The target is a putative acetyltransferase from Vibrio, and the binder is a 74-residue helical miniprotein.

Target sequence: MDTVITTLNDSDKDNVFDLLTDPGVMRFLGPRRALTLAEAEEWFESAQFEKDRFPFRCAKSGELVGFCGMKIIEGKRDFGYFIRKKFWGKGLAKQMCQLALSQLSRRYDLSTFHIFIAENNIASQKVAQSLGWVKQKPYQNDHESGHLYQIVQE

Starting binder sequence: MSERAERFVRLLEMVIERRPEDAEMLRAVKEAYAAGDLEAAERIIDEGILKSKNADSYSFIKDHIEEEAARAAQ

Modelled complex:
């Protein structure tokens, strides 16, 4: 299955809400809980003005898959991705990371990106390994323990 | 004002409603932006970010204003 960077449309709103209000999706992201409807509404509107976080579509169906990119959080270039549960287990996370980082490398030194993966987030650890990211020392954020990862891109 | 600029103003209104502690500053950004005074809007947001506990939430505002200002300068 293939995915592409796209432009977010108002017709994607229900699928963005599906993503952000799913506690399984949000388990390791943001506040580590499903967003409220008010939070999701603002997130959807602000996503249309984000330049470093990209919306993705299924190339075949045109359906919104999720988001991948960078946002400044507490002074750090925080890199991550969100995928709707129906698209899990299809190799899309790796693909999204590769496409987003290709765009971001035009503007940023990717080695400066802050990538935290929680110890019990096994799926994201496997994605990082498949991308050749280097596991760094242990790290504790405000939510849980895990490791930082370093992007190494040729 | 373009459709995209109208969306940005509506987004600012949503942001203001949920962040009353920054409302005076954000309304000033919105008014300057809506009036087309991008230099004033940029100054106000730059100064407001320095004083705000919500600065990370406002990076998209600063980025959008800077992008429009750069485009207007061509």

The target site centres on an acidic helix carrying Glu39, Glu42, Glu45, Ser46, Gln48 and Phe49. Nearby lie Asp10, a loop with Glu50 and Lys51, and the stretch from Lys71 to Glu74. The binder meets it mainly with helices 1 and 4. All structures and binding outcomes here are computed, with no measured affinities behind them.

The first variant changes binder alanine 5 to glycine and aspartate 63 to histidine, and is predicted to stabilize the complex. Position 5 makes no lasting target contact, and His63 lies against target Lys51 as the aspartate did. The contacts do not explain the gain. Both replacements are kept.

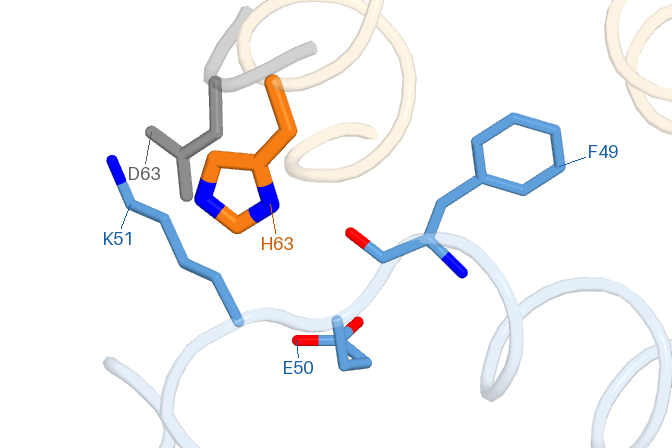
Aspartate 63 to histidine near target Phe49, Glu50 and Lys51, with old side chains gray, new ones orange and target residues blue. These views use one predicted model apiece and draw its polar contacts as dashes; some don't hold up in repeat predictions, and the text doesn't count them.

Against the best design so far, changing methionine 14 to isoleucine, phenylalanine 60 to alanine and arginine 71 to lysine raises predicted affinity. Ile14 stays against target Glu42 and Glu45 but leaves Glu41, and binder position 71 remains outside the interface. Phe60 only grazed target Phe49, whereas Ala60 nestles against Ser46, Phe49 and Glu50. A smaller side chain may let helix 4 sit closer, though its share of the gain is not isolated. All three are carried forward.

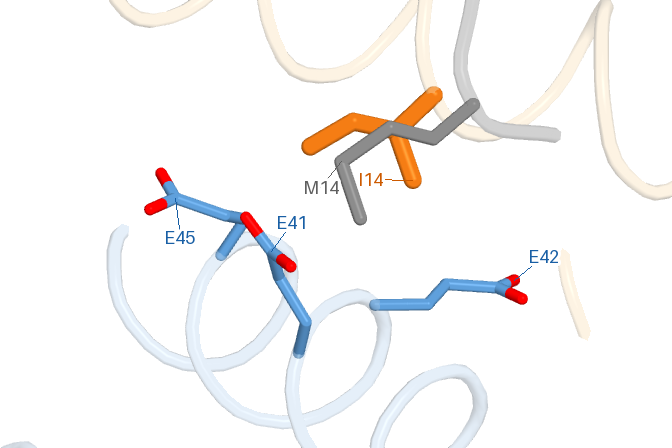
Methionine 14 to isoleucine beside target Glu41, Glu42 and Glu45.

Changing alanine 28 to arginine, alanine 60 to phenylalanine and isoleucine 65 to leucine leaves the modelled hold on the target much looser. No reliable bound arrangement emerges. Only position 60 was touching the target, but earlier designs bound in the model with Phe60, so its bulk alone is an incomplete explanation.

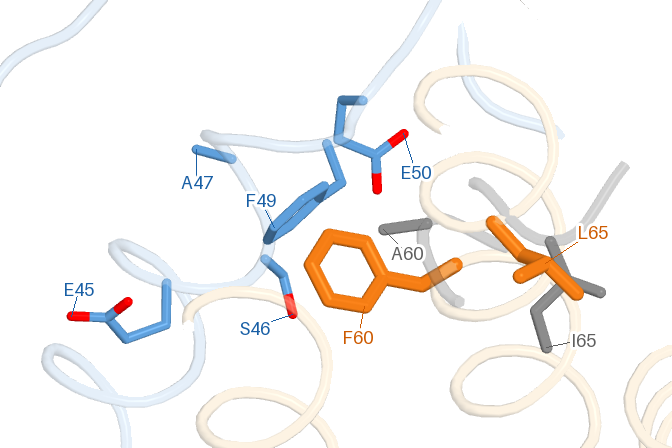
Alanine 60 to phenylalanine and isoleucine 65 to leucine, overlaid on the earlier pose near target Ser46, Phe49 and Glu50.

Replacing arginine 7 with isoleucine, isoleucine 14 with leucine and arginine 18 with proline is predicted to destabilize the complex greatly. Again the binder cannot be placed with confidence. Arg7 formed salt bridges with target Asp10 and Glu45, and Arg18 with Glu42. Neither substitute is charged, and proline may also distort helix 1.

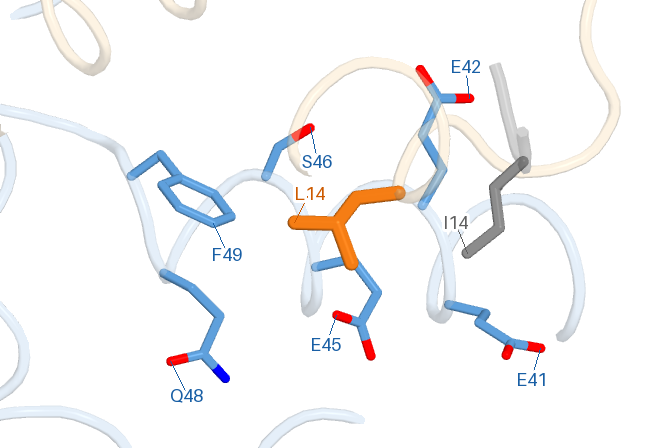
Isoleucine 14 to leucine, overlaid on the earlier pose near target Glu41, Glu42 and Glu45.

Leucine 11 to isoleucine with aspartate 56 to histidine sharply lowers predicted affinity. Leu11 rested on target Glu45, Ser46 and Phe49. Asp56 lay against target Ile73 and hydrogen-bonded to Lys71 and the Glu74 backbone. Either fit could be disturbed, but the variant's position is too uncertain to tell.

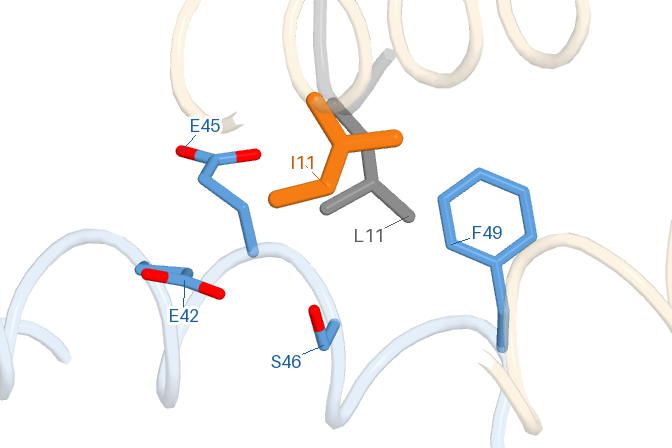
Leucine 11 to isoleucine near target Glu45, Ser46 and Phe49.

With aspartate 56 changed to arginine and histidine 64 to glutamine, the computed hold is looser. Gln64 still touches target Phe49. Arg56 gains a salt bridge with target Glu74 but gives up the Ile73 contact and the hydrogen bonds, which suggests that charge pairing does not make up for a close fit here.

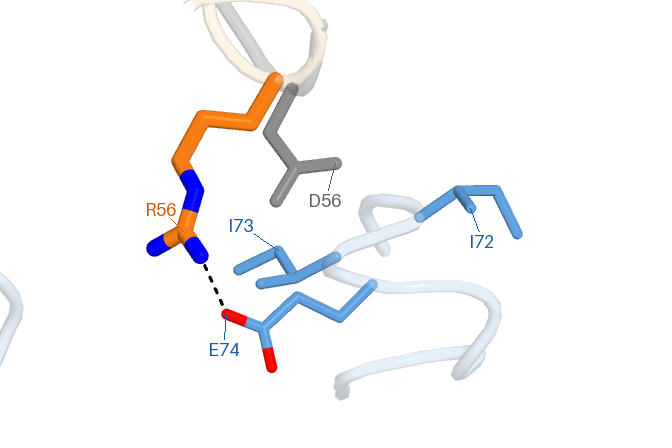
Aspartate 56 to arginine beside target Ile72, Ile73 and Glu74.

Arginine 4 to lysine with arginine 7 to asparagine destabilizes the modelled complex. Lys4 stays on target Phe49 but loses the hydrogen bond to the Gln48 backbone. Asn7 hydrogen-bonds to target Gln48, yet no longer reaches Asp10, Glu45 or Phe49. Binder Arg10 takes over pairing with Glu45, apparently without compensating. On helix 4, Ser59 loses its hydrogen bond to target Glu50, and Ala60 leaves Ser46.

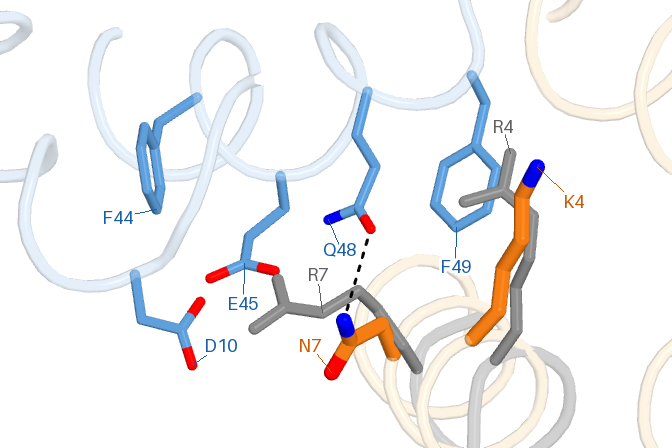
Arginine 7 to asparagine and arginine 4 to lysine near target Asp10, Glu45, Gln48 and Phe49.

Changing arginine 4 to glutamine and aspartate 56 to arginine lowers expected affinity greatly. Gln4 touches target Phe49 but, like lysine, misses the Gln48 backbone. Arg56 again trades the aspartate's contacts for a salt bridge with target Glu74, and binder Ser59 and Ala60 both disengage from Glu50. Weakened anchoring on both helices may account for the size of the loss.

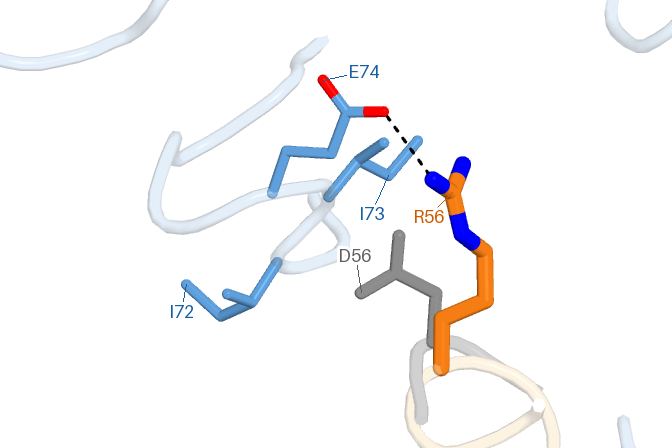
Aspartate 56 to arginine near target Ile73 and Glu74.

Valine 29 to leucine with alanine 60 to aspartate loosens the predicted hold. Position 29 stays clear of the target. Asp60 forms a salt bridge with target Lys71, but gives up Ser46 and Phe49 and brings its negative charge close to Glu50. That repulsion plausibly contributes, as may the loss of binder Ser59's bond to Glu50.

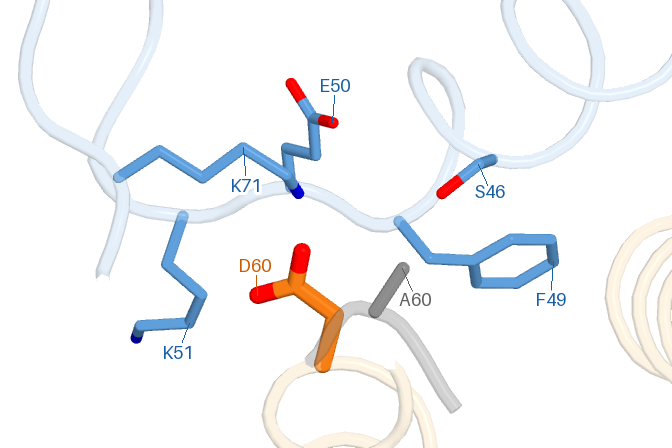
Alanine 60 to aspartate among target Ser46, Phe49, Glu50 and Lys71.

Valine 15 to lysine with serine 57 to asparagine is predicted to stabilize the complex. Val15 simply lay against target Glu42. Lys15 keeps that contact and adds a salt bridge to Glu42 and a hydrogen bond to Ser46. Position 57 only skims Glu42 before and after, so lysine is the likelier contributor, though it is not tested alone. This variant becomes the best design so far.

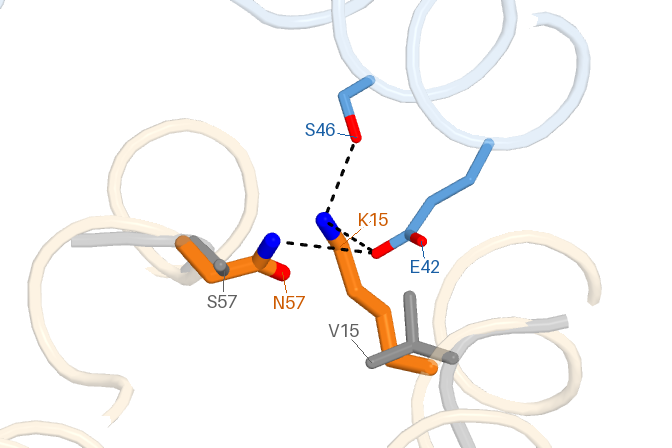
Valine 15 to lysine and serine 57 to asparagine beside target Glu42 and Ser46.

From this baseline, arginine 7 to phenylalanine with aspartate 56 to glutamate sharply lowers computed affinity. Glu56 preserves the contacts with target Ile73 and the Glu74 backbone. Phe7 retains only target Phe49, so the lost salt bridges to Asp10 and Glu45 are the more evident cost.

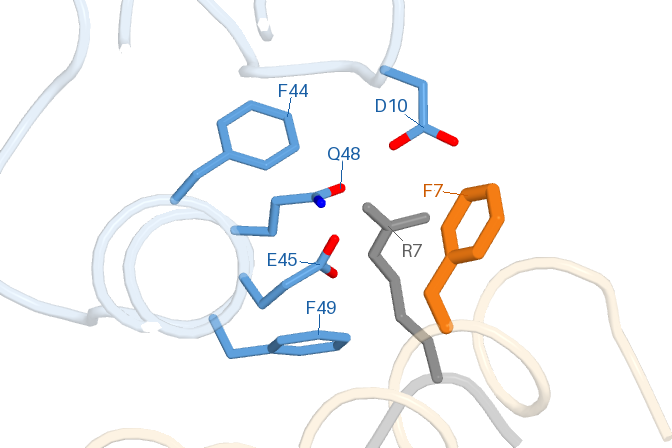
Arginine 7 to phenylalanine near target Asp10, Glu45, Gln48 and Phe49.

Changing lysine 15 to arginine and alanine 60 to proline makes the modelled hold much looser. Arg15 reproduces the lysine's contacts. Pro60 loses target Ser46, and neighbouring binder Ser59 loses Glu50. Proline lacks the backbone hydrogen that a helix uses for bonding, so distortion of helix 4 is a plausible cause.

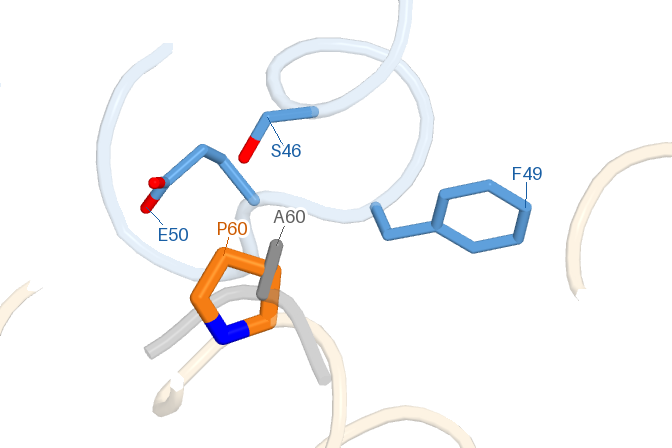
Alanine 60 to proline beside target Ser46, Phe49 and Glu50.

Isoleucine 14 to leucine with aspartate 56 to methionine destabilizes the predicted complex. Leu14 touches the same target glutamates as isoleucine. Met56 keeps target Ile73 and makes a backbone hydrogen bond to Lys71, but its side chain cannot replace the bond to the Glu74 backbone, which may explain the decline.

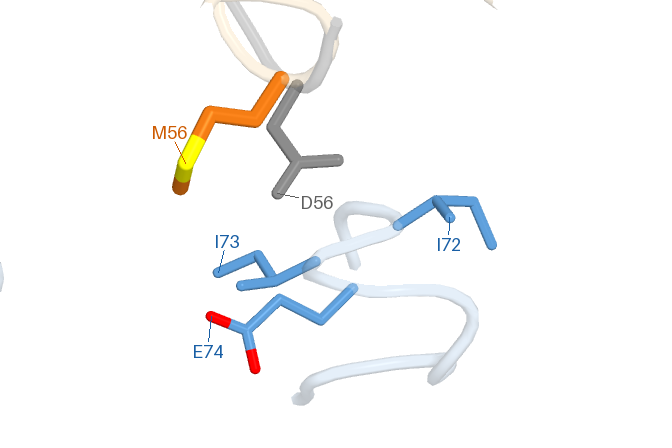
Aspartate 56 to methionine beside target Ile72, Ile73 and Glu74.

Arginine 7 to glutamine with alanine 60 to serine lowers expected affinity. Ser60 keeps the alanine's contacts. Gln7 lies against target Gln48 and Phe49 and hydrogen-bonds to the former, but a neutral amide forms no salt bridges with Asp10 and Glu45. This again points to a need for positive charge.

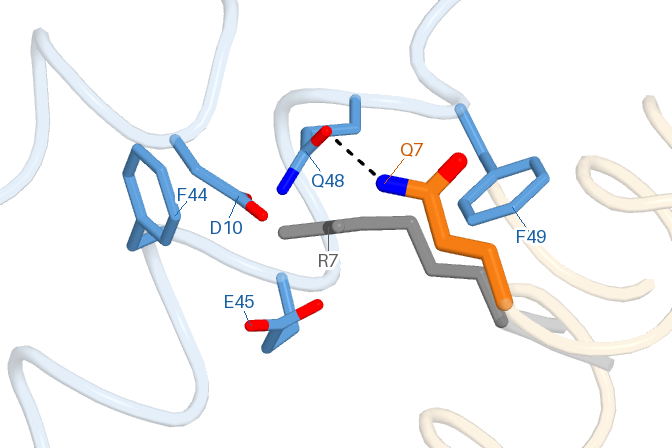
Arginine 7 to glutamine near target Asp10, Glu45, Gln48 and Phe49.

With arginine 7 changed to tryptophan and serine 59 to glutamate, the predicted hold is far looser. Trp7 spreads over target Asn9, Phe44, Gln48 and Phe49 and hydrogen-bonds to Glu45, while binder Arg10 takes up the salt bridges. However, Glu59 loses the bond to target Glu50, perhaps through repulsion, and binder Ala60 leaves Ser46 and Glu50. The broader contact on helix 1 does not rescue the variant.

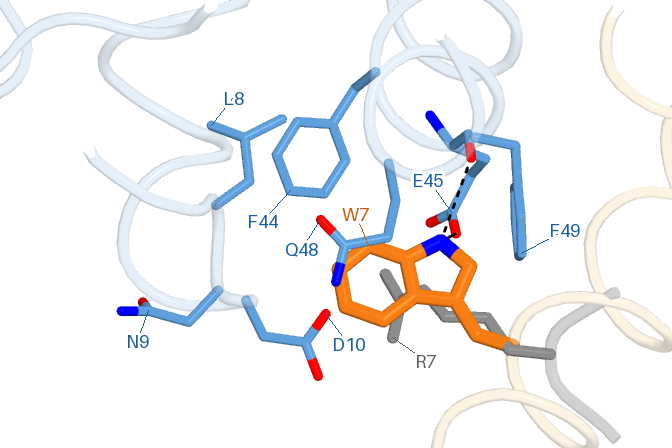
Arginine 7 to tryptophan among target Asn9, Asp10, Phe44, Glu45, Gln48 and Phe49.

Phenylalanine 8 to leucine with leucine 11 to glutamate greatly destabilizes the computed complex. Leu8 still touches target Phe49. Glu11 keeps the leucine's neighbours and hydrogen-bonds to target Ser46, but placing a carboxylate against Glu45 and the Phe49 ring is probably costly. Binder Arg10 pairs with Glu45, while Ser59 loses target Glu50 and Ala60 loses Ser46.

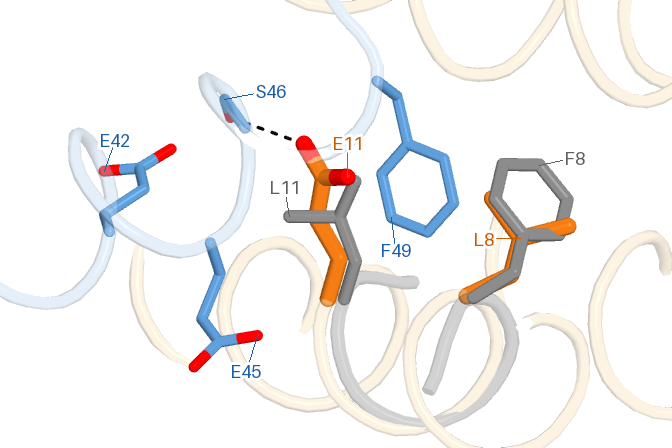
Leucine 11 to glutamate and phenylalanine 8 to leucine near target Glu45, Ser46 and Phe49.

The best design overall carries Gly5, Ile14, Lys15, Asn57, Ala60, His63 and Lys71. It is predicted to bind far better than the starting design, with a confidently modelled interface.

Final binder sequence: MSERGERFVRLLEIKIERRPEDAEMLRAVKEAYAAGDLEAAERIIDEGILKSKNADNYSAIKHHIEEEAAKAAQ

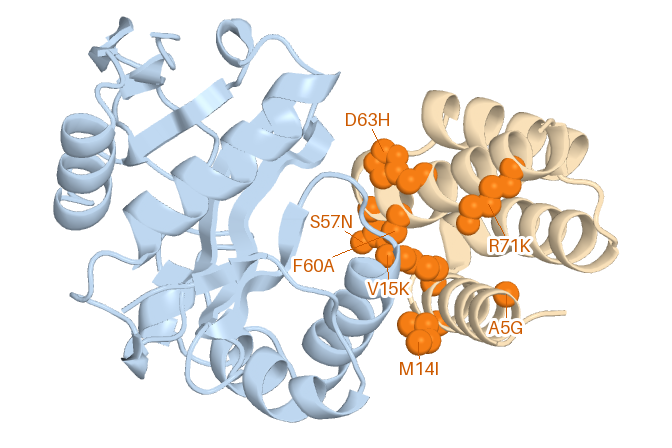
The final complex, with the target pale blue, the binder pale orange and side chains that differ from the start as orange spheres.

The predictions favor a binder that meets the target's acids with positive charge and encloses target Phe49, although no replacement is tested alone. Binder Arg7 pairs with target Asp10 and Glu45, and Lys15, Arg18 and Arg19 converge on Glu42. Binder Arg4 bonds to the Gln48 backbone and joins Phe8, Leu11 and His64 around Phe49, while Ile14 rests against Glu42 and Glu45. On helix 4, the favored residues are short: Asp56 for target Ile73 and the Glu74 backbone, Ser59 for Glu50, and Ala60 against Ser46, Phe49 and Glu50. Binder His63 lies against target Lys51. The predictions argue against neutral residues at binder position 7, acids at 11, 59 or 60, larger side chains at 56 or 60, and prolines in the interface helices.